Fitting a minibinder to protoporphyrinogen IX dehydrogenase

This site on protoporphyrinogen IX dehydrogenase, an enzyme from Pseudomonadota, is greasy in the middle and charged at the edges. A binder has to cover helical isoleucines, valines and a methionine while also accommodating an arginine, several lysines, an aspartate and a loop tyrosine. Every structure and effect described here comes from a computer prediction, not a measurement.

Target sequence: MAQKILFLYSTVDGHTRKICERLRQVIEREGHRVTVLSLEENPCVDLEAFDKIVIGASIRYGKYRPQVIQFINANARTLQRKPSAFFSVNVVARKPGKNGPQTNPYVRKMLKQISWRPARLAVFAGKIDYPRYGFWDRAIIRFIMWLTQGPTDPKTVVEFTDWQQVEAFGRVVSAM

Starting binder: HHHRRRSLDDLDDRLMRQYYFFRRARDYLRRRLAAAGGRDARLFLAILRAIFFITMLQIILQYIRANQ

In silico complex, binder last:
């Protein structure tokens, strides 16, 4: 039976939206209908009109944007009652010891701030987008990467996302 | 042999967390400086930068010492 699935996202550099679009492709191949909306645009959406709700968020300055936290807490009852999932996008998730929801420090911190406990929780690696940074921020990040044997080319965008992991999560959302 | 890779991952995580904390505090202070332009905000920004670089150095030195 075809289901209506809502994705709400908050993104800093467009990568969370890109992940949402890949998730949509996987889920629509399973015969469901996906609506993707940005929390940044203050959408007027009726959560009760959807069978499943997925929230995806990336980090700005080590934190999720306040509007993500506010939306979750304002709608926590509906999110908790319906089949629902959350996914996080951040660069730390590229590392083996940080790529799960139980070990990612930003997801752990976020769960302390909200009253919703998602039925499914995932963490995806994002990207390092050197062209987006100002001079000093780029220099600092390059220095850290140089010390830790990470990517340092200031003209590139380095994408760490495991797209097989993303597609597997899409199948989980379809089946939940 | 995996020990060194885990150590570098931990160093990366610690340094990036300090950078994120610094960046957040810096941007807050920059907003106050633009609005008020006060000497106290500029002094606190200078202190914040010093604390950030000292903390980064301490983390790096702890890593070096642990891997001797």
């Amino acid at each position: 039976m075809a289901q209506k699935i809502l994705f709400l996202y908050s993104t800093v550099d467009g990568h969370t939206r890109k992940i949402c679009e890949r998730l949509r492709q996987v889920i629509e191949r399973e015969g469901h209908r996906v609506t993707v909306l940005s929390l940044e645009e203050n959408p007027c959406v009726d959560l009760e009109a959807f069978d499943k709700i997925v929230i995806g968020a990336s980090i700005r300055y080590g934190k999720y944007r306040p509007q993500v936290i506010q939306f979750i807490n304002a709608n926590a009852r509906t999110l908790q009652r319906k089949p629902s999932a959350f996914f996080s996008v951040n660069v730390v998730a590229r590392k083996p010891g940080k790529n799960g929801p139980q070990t990612n420090p930003y997801v752990r911190k976020m769960l302390k701030q909200i009253s919703w406990r998602p039925a499914r929780l995932a963490v995806f690696a994002g990207k390092i987008d050197y062209p987006r940074y100002g001079f000093w921020d780029r220099a600092i990040i390059r220095f850290i990467m140089w010390l830790t044997q990470g990517p340092t080319d200031p003209k590139t965008v380095v994408e760490f996302t495991d797209w097989q992991q993303v597609e597997a999560f899409g199948r989980v959302v379809s089946a939940m | 042999h995996h020990h060194r890779r885990r150590s570098l991952d931990d160093l990366d995580d610690r340094l990036m967390r300090q950078y994120y904390f610094f960046r957040r505090a810096r941007d807050y202070l920059r907003r106050r400086l633009a609005a008020a332009g006060g000497r106290d905000a500029r002094l606190f920004l200078a202190i914040l930068r010093a604390i950030f670089f000292i903390t980064m150095l301490q983390i790096i030195l702890q890593y070096i010492r642990a891997n001797q």

The 68-residue binder meets the site with two helices. All mutations are in the binder, and target residues are labelled as such. Each variant is built on, and compared with, the working design, meaning the best one so far.

Q: In the first helix, L15 rests against target I144, Y19 hydrogen-bonds to target D137 and covers I140 and I141, and Y20 grazes target Y61 and Y106. Does L15K/Y19M/Y20E leave the target more firmly bound?

A: No, much less firmly, by prediction. The variant finds no reliable placement, so its contacts are unknown. Putting charge beside an isoleucine and removing a hydrogen bond are both plausible costs.

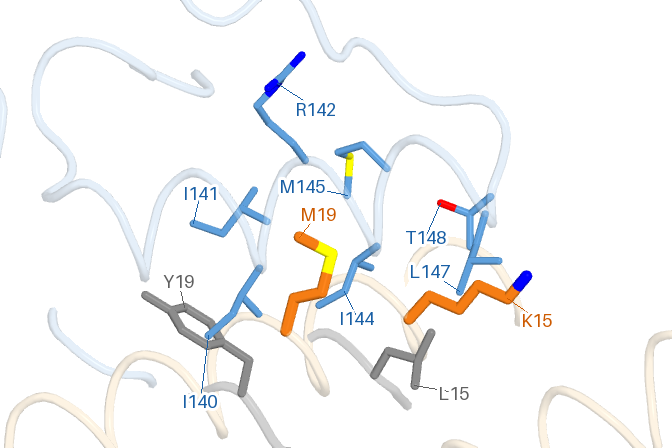
Y19M and L15K overlaid on the working design's pose near target I140, I141 and I144, with old side chains gray, new ones orange and target residues blue. Throughout, dashed lines are the polar contacts of just the one model drawn; some don't hold up in repeat predictions, and the text doesn't count them.

Q: D9 forms a salt bridge with target K95, while R23 leans on target Y61 and Y20 brushes it. How would you characterise binding after D9Y/Y20I/R23W?

A: Impaired, in the model. Y9 touches target P96, and I20 and W23 both meet Y61. The salt bridge is gone and binder R24 comes near the like-charged target K109, but no single cause stands out.

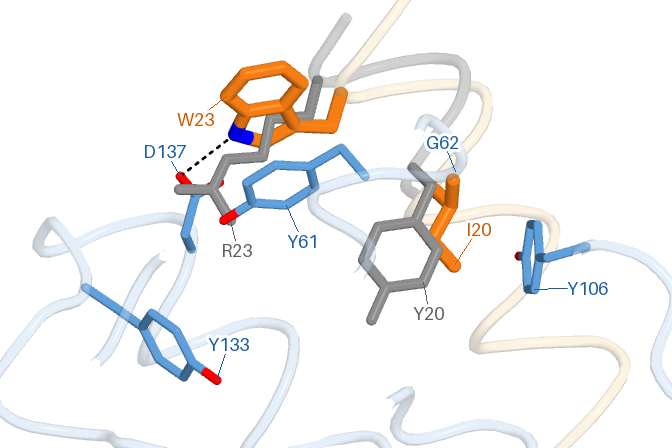
R23W and Y20I beside target Y61, Y106 and D137.

Q: L15 and M16 share target I144, M16 also reaches M145, and Y20 sits lightly on target Y61 and Y106. After L15G/M16E/Y20F, is binding more or less avid?

A: Far less avid, the prediction suggests, with no dependable docking. Glycine probably leaves a hole and loosens the helix, while glutamate brings charge to an oily surface.

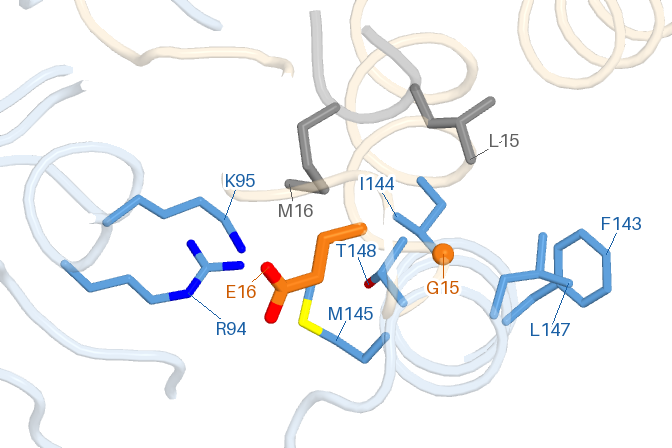
M16E and L15G overlaid on the working design's pose near target I144 and M145.

Q: Consider D9A, at the aspartate paired with target K95. Does it raise, lower or preserve binding?

A: It roughly preserves predicted binding, and the working design stays. A9 still touches K95, and binder R17 picks up target P105. The salt bridge appears dispensable, perhaps because water competes for such charges.

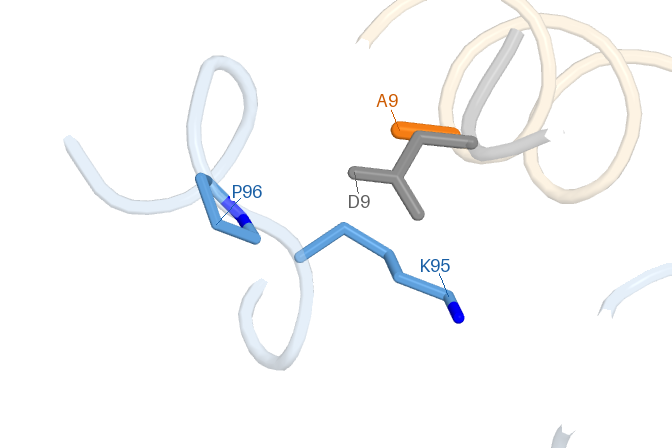
D9A beside target K95 and P96.

Q: D9 pairs with target K95, M16 lies on target I144 and M145, and L29 has no lasting target contact. Does D9A/M16F/L29A hold the target more firmly?

A: Yes, far more firmly in the model, and this becomes the working design. F16 keeps the methionine's partners and adds target V91, V92 and I141, while A9 touches K95 and A29 stays clear. Binder R23 and R24 gain hydrogen bonds to target Y61, though binder D12 loses its salt bridge to K95. Since D9A alone was neutral, a ring filling the hydrophobic hollow is the likeliest explanation, but L29A may contribute.

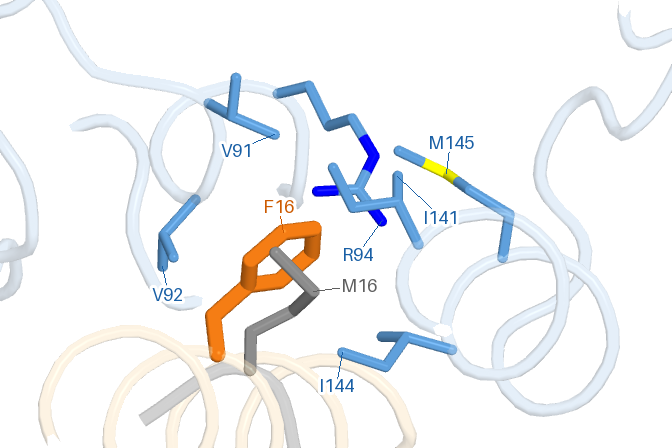
M16F among target V91, V92, I141, I144 and M145.

Q: L8 and L11 touch target T148, L8 also meets Q149, and Y20 now nestles among target I59, Y61, G62 and Y106. What is the binding outcome of L8K/L11F/Y20A?

A: Severely impaired, as computed, and the variant has no trustworthy position. Alanine cannot span the tyrosine's surface, though the two leucine mutations could also be responsible.

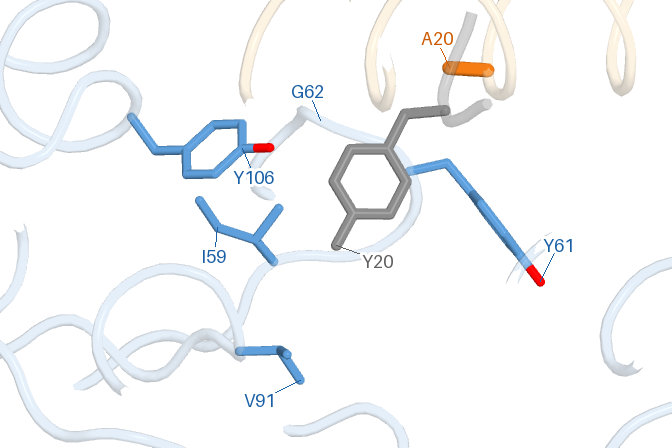
Y20A beside target I59, Y61, G62 and Y106.

Q: L8 touches target T148 and Q149, D12 pairs with target R94 and hydrogen-bonds to T148, and D13 pairs with target K98. Does L8H/D12L/D13I bind more or less avidly?

A: Much less avidly, it is predicted, with no convincing complex. Removing both carboxylates plausibly leaves this positive edge of the target without enough partners, although L8H clouds the interpretation.

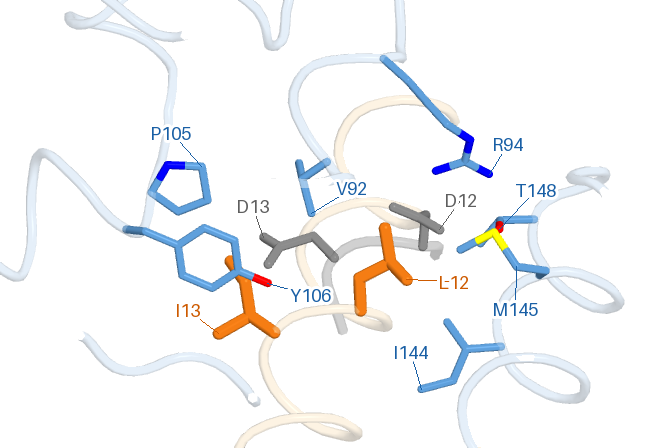
D12L and D13I near target V92, R94 and T148.

Q: D13 pairs with target K98, Y19 bonds to target D137, and F52, on the second helix, joins Y19 against target I140. Does D13V/Y19N/F52L raise, lower or preserve binding?

A: It sharply lowers expected binding, and the binder's placement becomes uncertain. Asparagine can hydrogen-bond but lacks tyrosine's reach and broad face, which may compound the loss of a charge and a second ring.

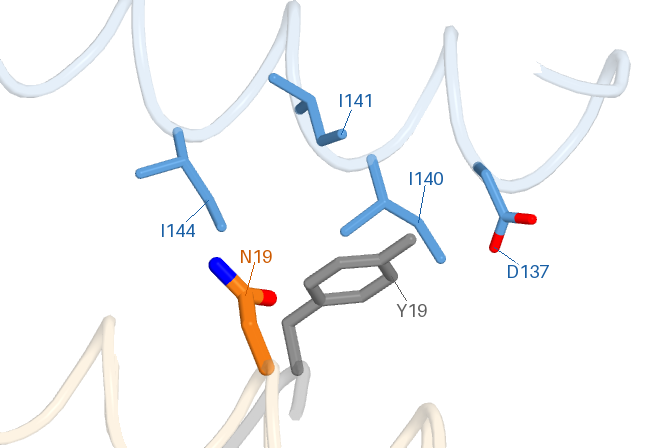
Y19N overlaid on the working design's pose near target D137, I140 and I141.

Q: Y19 spans target D137, I140 and I141, F22 just brushes I140, and I60 contacts target F143 and L147. Is the target held more firmly after Y19F/F22G/I60Y?

A: No, the modelled hold is far weaker, and no arrangement is credible. Phenylalanine lacks the hydroxyl for D137, but a mid-helix glycine or a bulkier residue 60 could matter as much.

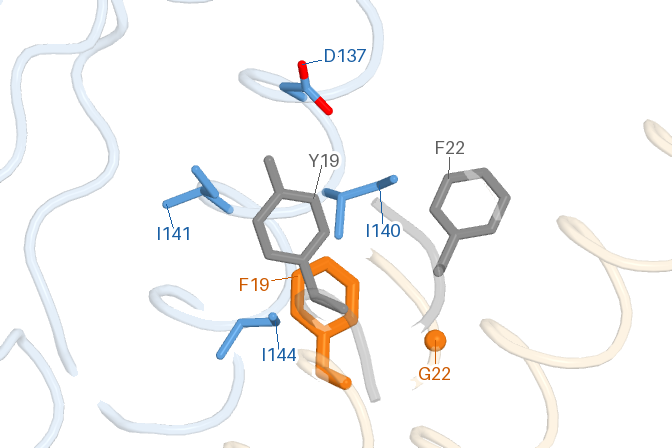
Y19F and F22G overlaid on the working design's pose near target D137 and I140.

Q: R23 hydrogen-bonds to target Y61 and forms a salt bridge with target D137. How would you describe binding after R23Y?

A: Improved, according to the prediction, so R23Y enters the working design. Y23 lies against both target residues without those polar bonds, and binder Y19 gains contact with Y61. A snugger fit around Y61 may be the reason. Aromaticity is no guarantee, since tryptophan here belonged to a poorer variant.

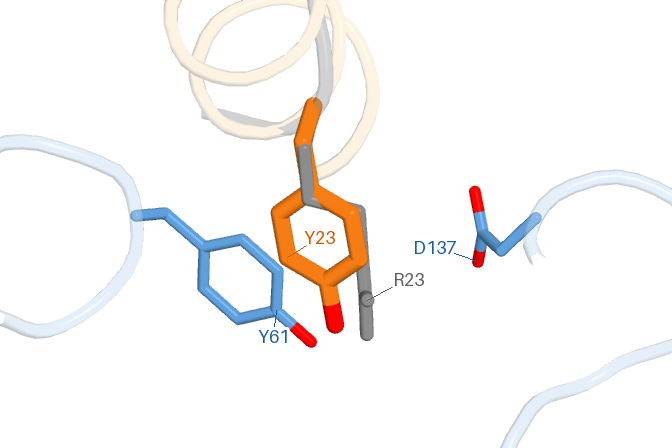
R23Y beside target Y61 and D137.

Q: R24 hydrogen-bonds to the backbone of target Y61 and lies against the like-charged target K63. After R24Y, is binding more or less avid?

A: Far less avid, in the model. Y24 bonds to the backbone of target R60 and Y61 and touches K63, and binder M56 gains target F143. However, binder D13 loses target V92 and Y23 loses target D137. The local contacts do not explain so large a drop, though those losses hint at a shifted helix.

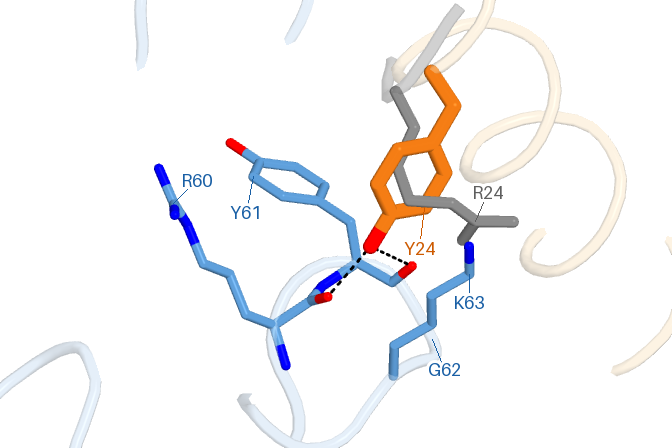
R24Y beside target R60, Y61, G62 and K63.

Q: Consider F52L alone, at the ring resting on target I140. Does it raise, lower or preserve binding?

A: It lowers computed binding. L52 still meets I140, and binder M56 gains target I140 and F143. The smaller leucine probably covers the surface less well, even with this help.

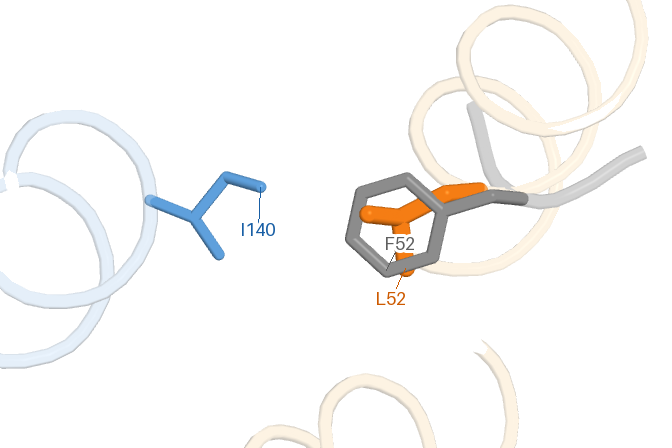
F52L beside target I140.

Q: I51, on the second helix, makes no persistent contact with the target. Does I51R give a firmer hold?

A: No, the predicted hold is about as firm, and the mutation is not kept. R51 also stays off the target, which presumably explains why its charge is tolerated.

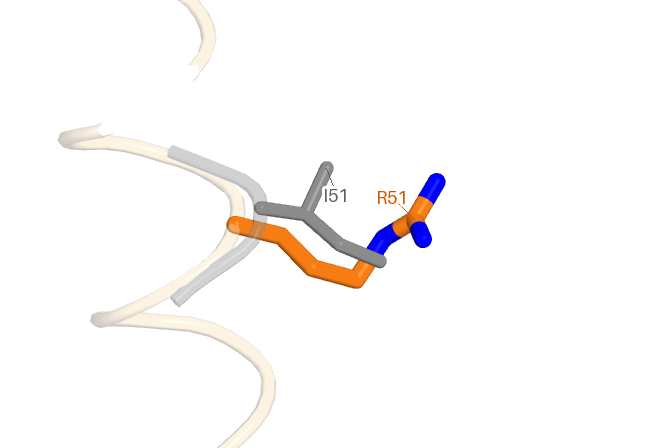
I51R, with no target residue near enough to draw.

Q: Y23 touches target Y61 and D137, while Q18 and L45 have no regular target partners. How would you characterise binding after Q18E/Y23Q/L45E?

A: Improved, by prediction, and all three join the working design. Q23 keeps only Y61, and neither glutamate engages the target. Binder R24 and D27 gain contact with Y61 as Y19 loses it, and binder M56 trades target I144 for F143. Position 23 evidently needs no ring. The glutamates might help by offsetting the binder's positive charge, but the mutations cannot be credited separately.

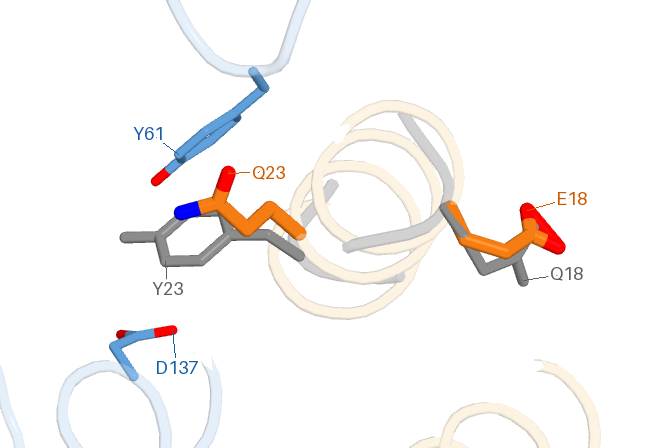
Y23Q and Q18E, with target Y61 and D137.

Q: D13 pairs with target K98, Y19 bonds to target D137 while covering I140 and I141, and T55 has no stable target contact. Does D13A/Y19L/T55N bind more or less avidly?

A: Much less avidly, the model suggests, with no settled binding position, so the working design stands. Leucine is oily but cannot bond to D137, and alanine cannot pair with K98. Either loss could contribute.

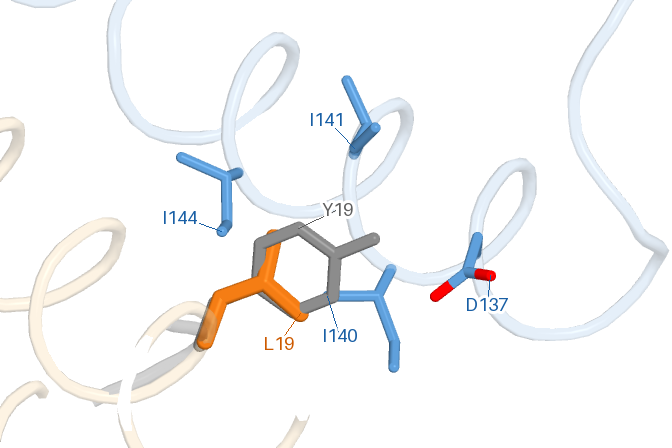
Y19L overlaid on the working design's pose near target D137, I140 and I141.

The best design overall carries D9A/M16F/Q18E/R23Q/L29A/L45E. Its interface is confidently modelled, and its predicted binding is far better than the starting binder's.

Final binder: HHHRRRSLADLDDRLFREYYFFQRARDYARRRLAAAGGRDARLFEAILRAIFFITMLQIILQYIRANQ

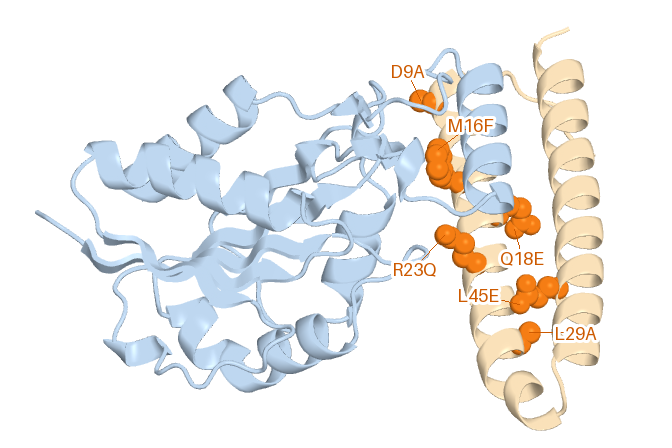
The final complex, with the target pale blue, the binder pale orange and side chains that differ from the start as orange spheres.

The predictions favor a hydrophobic centre on the binder, with L15 on target I144, F16 reaching target V91, V92 and M145, and phenylalanine rather than leucine at 52 against target I140. Binder M56 and I60 extend this cover to target F143 and L147. Tyrosine at 19 suits the mixed surface of target D137, I140 and I141. Every variant replacing it fared far worse, though always with other mutations present.

At the edges, the predictions favor keeping binder D12 and D13 opposite target R94 and K98, and binder Y20 and R24 along the target's Y61 loop. Binder position 23 accepts tyrosine or glutamine, position 9 needs no charge, and positions 18, 45 and 51, off the interface, tolerate one. The clearest things to avoid are tyrosine at 24 and leucine at 52. Combined mutations also argue, less directly, against charges or glycine in the hydrophobic centre and against stripping the aspartates that face the target's positive edge.